# Redesigning an antibody against a FlgD/Vpr Ig-like domain

An arginine, long and positively charged, sat on a strand at the heart of this site, within reach of both antibody chains. The target was a FlgD/Vpr Ig-like domain-containing protein from a Poribacteria bacterium, and the binder was an antibody Fv. Every structure and outcome here was predicted, and none was measured.

Target sequence: MDKIQALDSANLKPDSLTCQPRVFSPKGNAFSTHTTISFTLDQPANVSVKVYNVAGQLVEWMAQQQTFSSGKQAIRWNGRDSDGEVVATGLYIVTVTVGDQRQDKVVNVWNH

Starting antibody: VH: QVQLVQSGAEVKKPGESVKVSCKASGYTFTLYYLHWVRQAPGQGLEWMGWIYPFNGLTQYNEKFKGRVTITADKSTSTAYMELSSLRSEDTAVYYCAREEGKDRYWGQGTTVTVSS VL: DIQMTQSPSSLSASVGDRVTITCKASQNINNYLAWYQQKPGKAPKLLISSASTLASGVPSRFSGSGSGTDFTLTISSLQPEDFATYFCQQEYVIPLTFGQGTKVEIK

Predicted starting complex, target first:
Amino acid sequence: MDKIQALDSANLKPDSLTCQPRVFSPKGNAFSTHTTISFTLDQPANVSVKVYNVAGQLVEWMAQQQTFSSGKQAIRWNGRDSDGEVVATGLYIVTVTVGDQRQDKVVNVWNH
Amino acid sequence: QVQLVQSGAEVKKPGESVKVSCKASGYTFTLYYLHWVRQAPGQGLEWMGWIYPFNGLTQYNEKFKGRVTITADKSTSTAYMELSSLRSEDTAVYYCAREEGKDRYWGQGTTVTVSS
Amino acid sequence: DIQMTQSPSSLSASVGDRVTITCKASQNINNYLAWYQQKPGKAPKLLISSASTLASGVPSRFSGSGSGTDFTLTISSLQPEDFATYFCQQEYVIPLTFGQGTKVEIK
Repeated sequence: MDKIQALDSANLKPDSLTCQPRVFSPKGNAFSTHTTISFTLDQPANVSVKVYNVAGQLVEWMAQQQTFSSGKQAIRWNGRDSDGEVVATGLYIVTVTVGDQRQDKVVNVWNH
Repeated sequence: QVQLVQSGAEVKKPGESVKVSCKASGYTFTLYYLHWVRQAPGQGLEWMGWIYPFNGLTQYNEKFKGRVTITADKSTSTAYMELSSLRSEDTAVYYCAREEGKDRYWGQGTTVTVSS
Repeated sequence: DIQMTQSPSSLSASVGDRVTITCKASQNINNYLAWYQQKPGKAPKLLISSASTLASGVPSRFSGSGSGTDFTLTISSLQPEDFATYFCQQEYVIPLTFGQGTKVEIK
């Protein structure tokens, strides 16, 4: 019986997804202009990172099955959609997926 | 105006440690990531890691894993980078930098020389 | 790690020339690309963020373009003060990585 590939054994460490700062200002003076999406992997894995608005529409596909090393990893969202436009002020859902494993976090974009 | 002022030059021997400070002013220290970047003589720039001073969250370049420690003191608005077990290859200018989308601010740099 | 490769490694140009420097990422970095200028003995200075956004106080002769893996810095009319080394940096994933630099010499 062939062994399952290492990607099937990779784990997204439970409760490791963070987005810091949770409030940020892509245009602005008041807060950082981006948020850092961090997560922890026990082995190298292909990771998808997506940002949705509260209506469930995909705003940005930050990573599409992109390979990340083991350990603490981070990818950064500048609050822009796939067309490069700053998204509206409001709440957004960041989703990190490794295989069948998924974690979500909410971030707040503040354009004032 | 935003300023990042670093501690002075250091001369070290292999196996020693160095701790470089970076005092921030002109902005809210806790709201922005602060990065450490080094540049060996005649070489390019190398990212060492960052700290989010609000909660002390750090992430490091794995190249330096186990040798670099980045800390921040919110009460003095000062970040620190400590590099241990120094080697001659660690001779470089060490910079702190505050990240912001359209604008970035860099310290003046701290030269660390490691010689036997 | 995402490798950033710049071309050319050095160039010579005259005042008034249009100068183009390219930067290639080994993987997609969307538009998370910064350009820096560095003069001898000085810290790097940000020119461009997010591939194309000009930093405050940077002359309009500097522009950036590209997305994905291929990026370009353009100086539309080279000035004597533009003698420097230029670096790209991806700001997409850790470790953050820089290109090896492009030295621009003015005749």

Numbering runs sequentially along each chain, without a standard antibody scheme. Initially, heavy E99 formed a salt bridge with that arginine, target R76, while light CDR3 lay along target Q73 to R76. Each mutant was built on the working design, the best so far, and compared with it.

## Heavy Y33->A and heavy N55->D

Predicted binding versus the working design: equivalent. Heavy Y33 had hydrogen-bonded to the target Q20 backbone and rested against target T36; alanine did neither. Heavy D55, like the asparagine, only grazed target Q20. Heavy L57 now leaned on Q20, perhaps compensating. Neither replacement was kept.

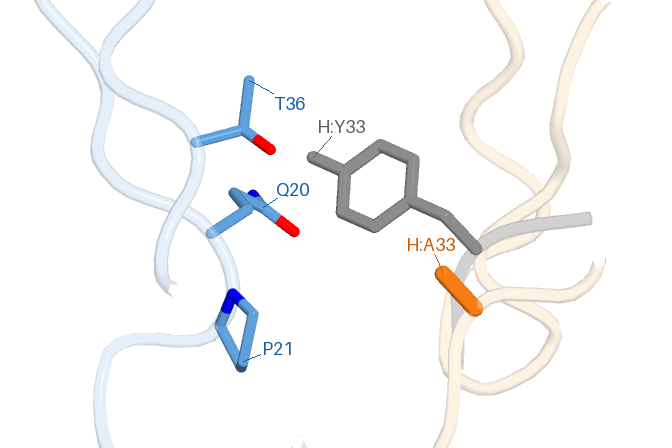
Heavy Y33->A near target Q20, P21 and T36, with the old side chain gray, the new one orange and target residues blue. Throughout, dashed lines are the polar contacts of just the one model drawn; a bond that most other predictions lack is treated as absent in the text.

## Heavy G101->S and light V93->I

In silico, affinity improved, and this mutant became the working design. Heavy S101 lost glycine's backbone hydrogen bond to target T33. Light I93 met the same target F68 and I75 as valine had. Its extra carbon may have filled that hydrophobic patch better, though the contacts showed no clear gain.

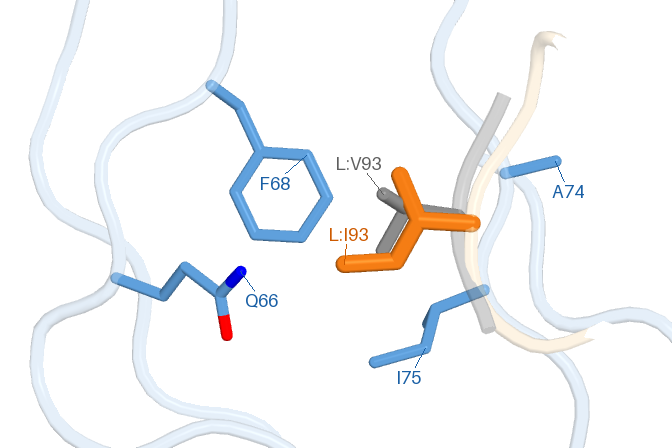
Light V93->I beside target Q66, F68, A74 and I75.

## Heavy Y52->H and heavy E100->D

This pair was flagged for a possible large affinity loss and dropped. Heavy Y52 had covered target Q20 and P21, whereas the smaller, more polar histidine merely brushed P21. Heavy position 100 stayed marginal, near target T33. Lost packing was a plausible cause, but the replacements were not separated.

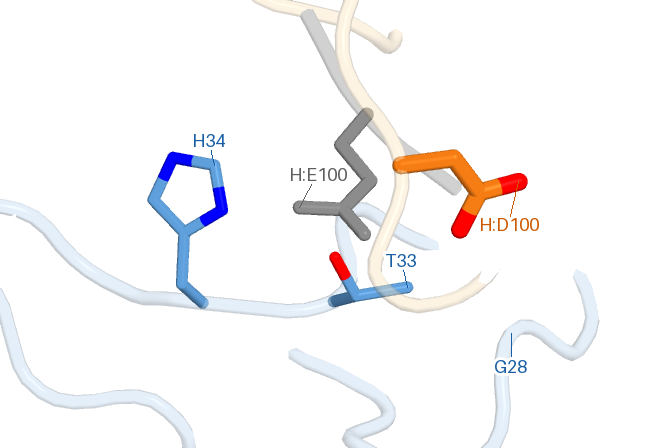
Heavy E100->D near target G28, T33 and H34.

## Heavy Y52->L and light Y92->W

With these replacements, predicted binding weakened. Heavy L52 held target P21 but let go of Q20. Light W92 preserved the packing on target M62 and I75 and added A63, but lost tyrosine's hydrogen bond to the M62 backbone. Extra ring surface apparently did not cover the losses.

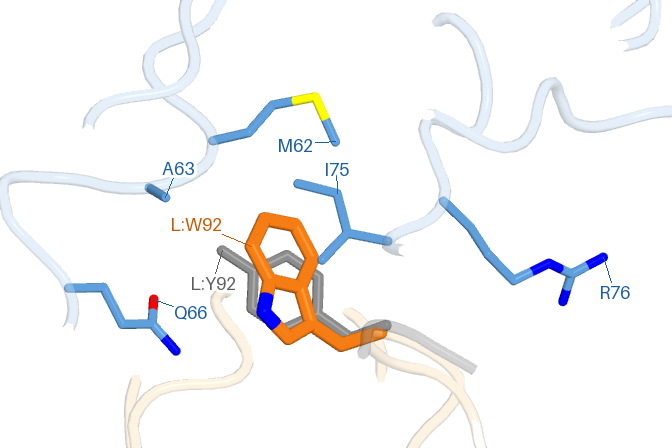
Light Y92->W among target M62, A63, Q66, I75 and R76.

## Heavy W50->Y and light I94->W

Put simply, this mutant was expected to stick just as before, so it was not adopted. Heavy W50 had lain against target T36 and R76, and tyrosine made no lasting contact. Light W94 reached those same residues, hydrogen-bonding to T36 and packing against R76. One chain's tryptophan may have stood in for the other's.

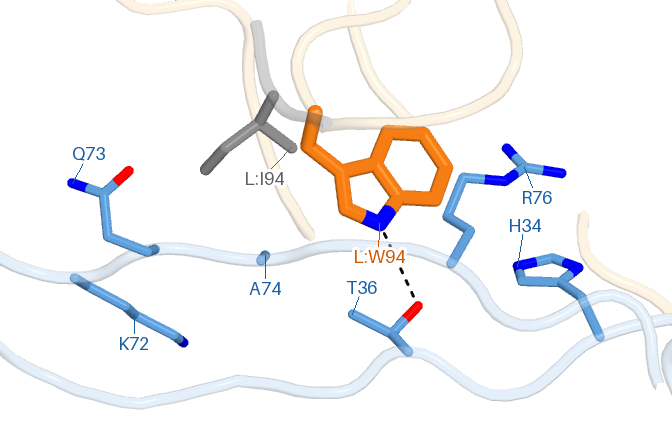
Light I94->W near target H34, T36, A74 and R76.

## Heavy Y52->V, heavy E100->L, light I93->S and light I94->K

Relative to the working design, the modelled mutant seemed to strongly disfavor complex formation. Heavy V52 lost target Q20 and P21, and the small, polar light S93 lost target F68. Light K94 retained the contacts with target A74, while heavy L100 picked up target G28. Thinner packing at two separate patches probably outweighed that addition.

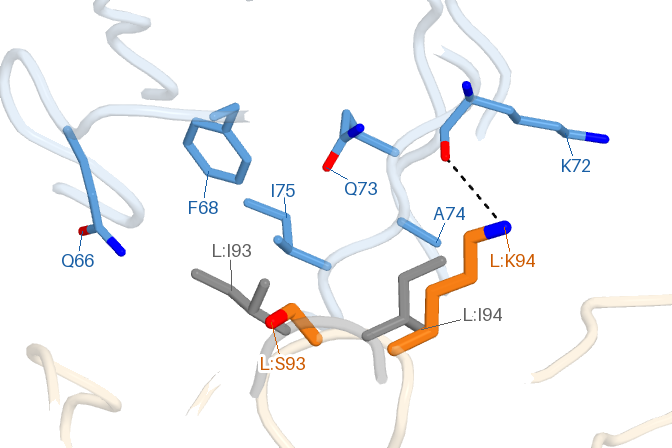
Light I93->S and I94->K near target F68, A74 and I75.

## Heavy E100->S and light N31->L

The computed verdict against the working design: weaker. Heavy S100 remained as peripheral as the glutamate. Light N31 had hydrogen-bonded to target N78, which a leucine side chain cannot do, making this the likelier source of the loss.

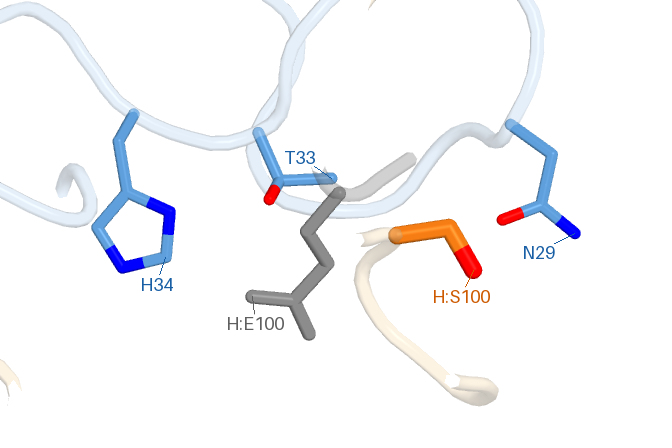
Heavy E100->S near target N29, T33 and H34.

## Heavy T58->I and heavy S101->D

In silico, affinity declined. Heavy I58 gave up a faint touch on target K72, and heavy Q59 also slipped off that lysine. Yet heavy D101 gained a backbone hydrogen bond to target T33 and a salt bridge with target R80. The contacts left the decline unclear, although stripping water from charged groups can cost more than pairing them returns.

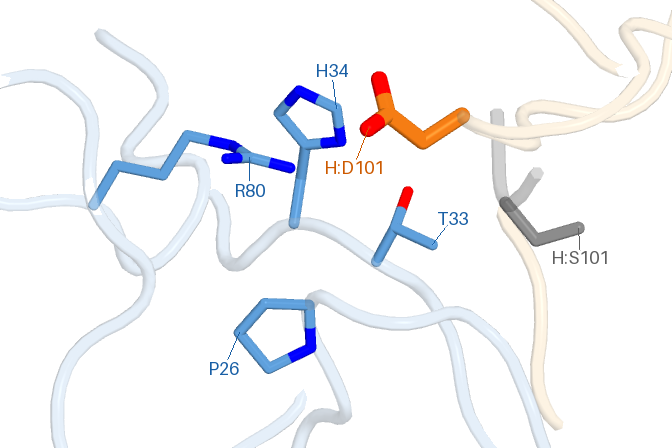
Heavy S101->D near target T33, H34 and R80, with the old binder laid onto the new pose.

## Heavy L57->I and heavy K102->D

The prediction flagged a possible affinity loss. Heavy position 57 traded a glancing contact with target K72 for one with Q20, and heavy D102 lost lysine's slight contact with target K27 and G28. Such small shifts did not explain the result.

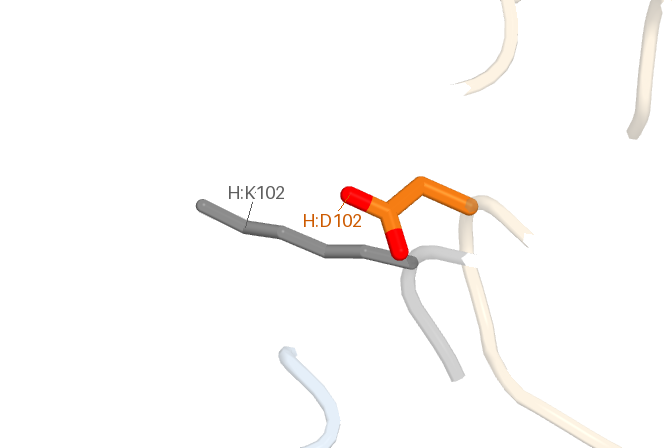
Heavy K102->D, with the old binder laid onto the new pose and no target residue close enough to draw.

## Heavy E100->K and light Y92->A

With this pair, modelled binding weakened. Heavy K100 stayed at the fringe despite the reversed charge. Light A92 kept its backbone bond to target R76 but lost tyrosine's packing on M62 and I75 and its hydrogen bond to the M62 backbone. As with tryptophan earlier, this suggested that both tyrosine's ring and its hydroxyl were useful.

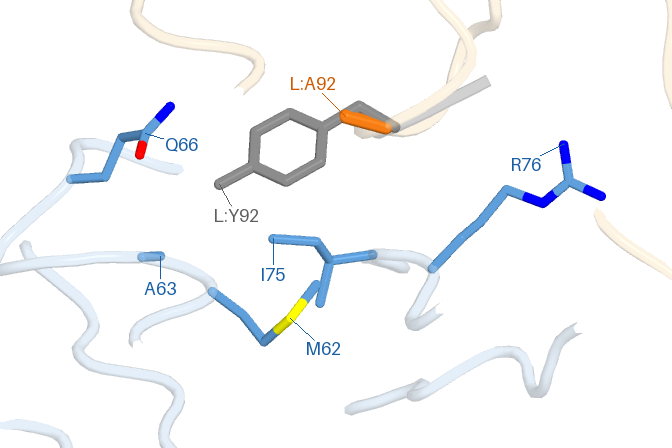
Light Y92->A near target M62, I75 and R76.

## Heavy L31->F, Y52->I, E100->L and S101->G

In plain terms, this mutant was predicted to hold on about as tightly, and the working design stood. Heavy F31 settled against target F31, while heavy L100 and G101 made no stable contact. Heavy I52 covered both target Q20 and P21, unlike histidine, leucine or valine, hinting that shape mattered more there than aromaticity.

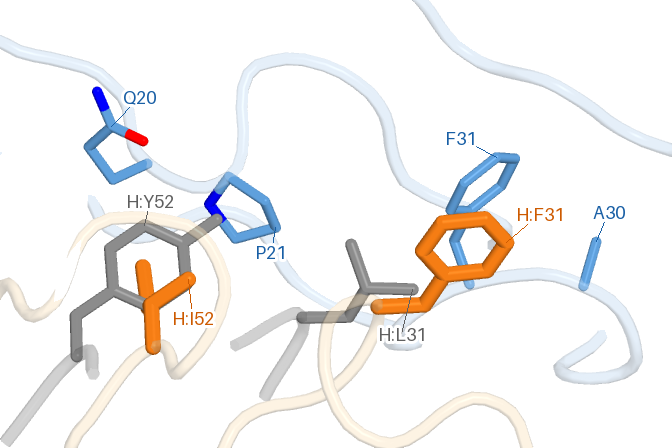
Heavy L31->F and Y52->I near target Q20, P21, A30 and F31.

## Heavy Q59->E and light N31->G

Compared with the working design, these replacements seemed to disfavor the predicted complex. Heavy E59 added a salt bridge with target K72, but light G31 lost the hydrogen bond to target N78. Losing light N31 had again accompanied a decline, though never in isolation.

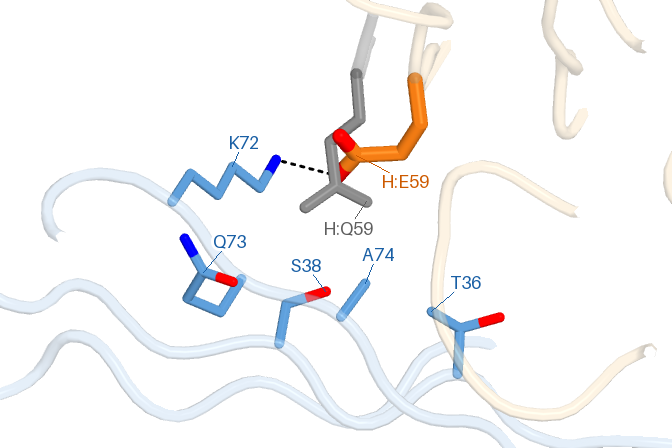
Heavy Q59->E near target S38, K72 and Q73.

## Heavy S101->G and light I94->A

Modelled binding versus the working design: stronger, so both replacements were carried forward. Heavy G101, the original residue, recovered its backbone bond to target T33. Light A94 kept its backbone bond to target A74 but stopped packing there, and heavy W50 took over that contact. The smaller side chain may have made room for the ring.

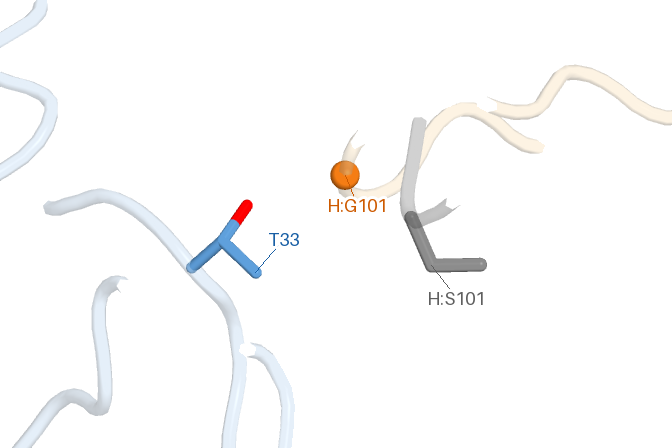
Heavy S101->G beside target T33, with the old binder laid onto the new pose.

## Heavy Y33->W and light N30->R

In silico, affinity was on par with the working design, which stayed in place. Heavy W33 retained tyrosine's bonds to target Q20 and T36 and added packing on Q20. Light N30 had scarcely reached the target, whereas arginine formed a salt bridge with E60 and bonded to the W61 and M62 backbones. Losses elsewhere, including the bond from heavy G101 to target T33, may have offset these gains.

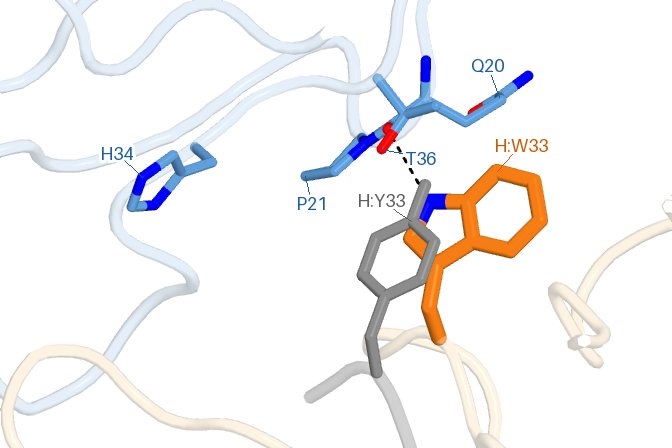
Heavy Y33->W near target Q20, P21, H34 and T36.

## Heavy E100->D, light N28->Q, light N30->D and light N31->L

The flag here was for a possible large drop in affinity. Heavy D100 and light Q28 remained marginal. Light D30 put a negative charge beside target E60, and light L31 traded a faint contact with target N78 for one with G84. Repulsion was a reasonable suspect, although heavy E100->D and light N31->L had each appeared in a weaker mutant before.

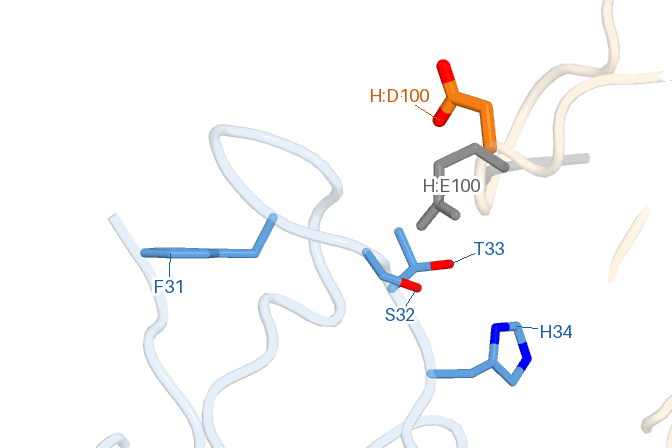
Heavy E100->D near target F31, S32, T33 and H34.

## Heavy Y33->W, heavy L57->D, heavy E99->L and light N30->R

With these replacements, predicted binding improved, and all were kept. Heavy W33 and light R30 repeated their earlier contacts. Heavy D57 exchanged leucine's packing on target Q20 for a hydrogen bond and added a salt bridge with target K72. Heavy L99 gave up packing on target H34 and the salt bridge with R76, but heavy E100 took over the bridge and bonded to T33 through its backbone. Since heavy W33 and light R30 had been neutral together, the gain appeared to require heavy D57, heavy L99 or both.

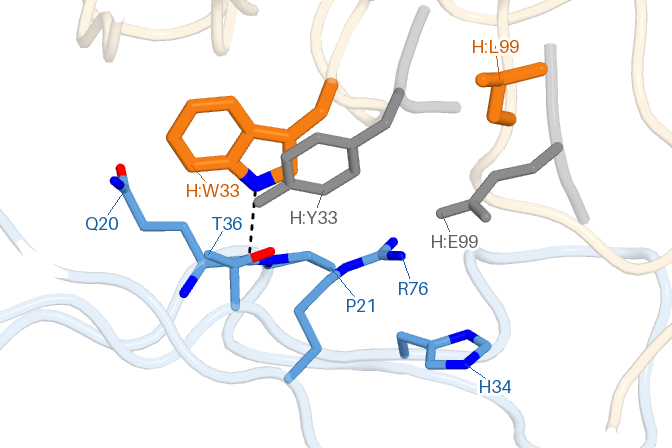
Heavy Y33->W and E99->L near target Q20, P21, H34, T36 and R76.

## The final design

That last mutant was the best overall, predicted to bind far better than the start, with a confidently modelled interface. It carried heavy Y33->W, L57->D and E99->L, and light N30->R, V93->I and I94->A.

Final antibody: VH: QVQLVQSGAEVKKPGESVKVSCKASGYTFTLYWLHWVRQAPGQGLEWMGWIYPFNGDTQYNEKFKGRVTITADKSTSTAYMELSSLRSEDTAVYYCARLEGKDRYWGQGTTVTVSS VL: DIQMTQSPSSLSASVGDRVTITCKASQNIRNYLAWYQQKPGKAPKLLISSASTLASGVPSRFSGSGSGTDFTLTISSLQPEDFATYFCQQEYIAPLTFGQGTKVEIK

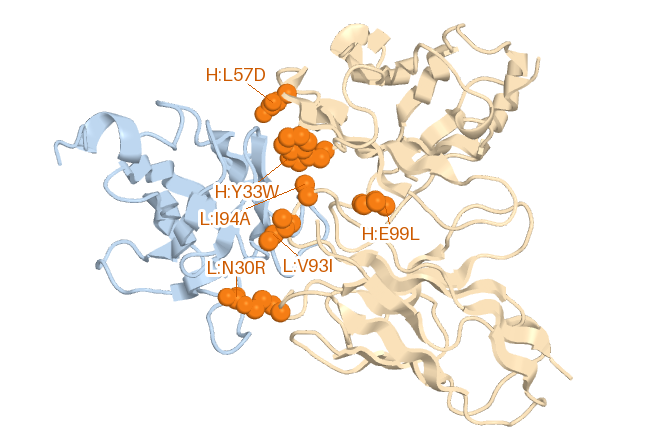
The final complex, with the target pale blue, the binder pale orange and side chains that differ from the start as orange spheres.

## What this target wants

The predictions favored surrounding target R76 with an acid from heavy CDR3, packing from heavy W50 and light Y32, and backbone bonds from light positions 91 and 92. Alongside, they favored tyrosine at light 92 for target M62 and I75, and a branched hydrophobic residue at light 93 for F68 and I75. Alanine sufficed at light 94, whose backbone held target A74.

Around target Q20, P21 and T36, the best models placed an aromatic residue at heavy 33 and tyrosine at heavy 52. Their polar partners were aspartate at heavy 57 for target Q20 and K72, arginine at light 30 for target E60, and asparagine at light 31 for target N78.

Since replacements always came in groups, the warnings remained inferences. The predictions argued against an acid facing target E60, removing light N31 or Y92, and histidine, leucine or valine at heavy 52. A new salt bridge was never, by itself, a reliable sign of better predicted binding.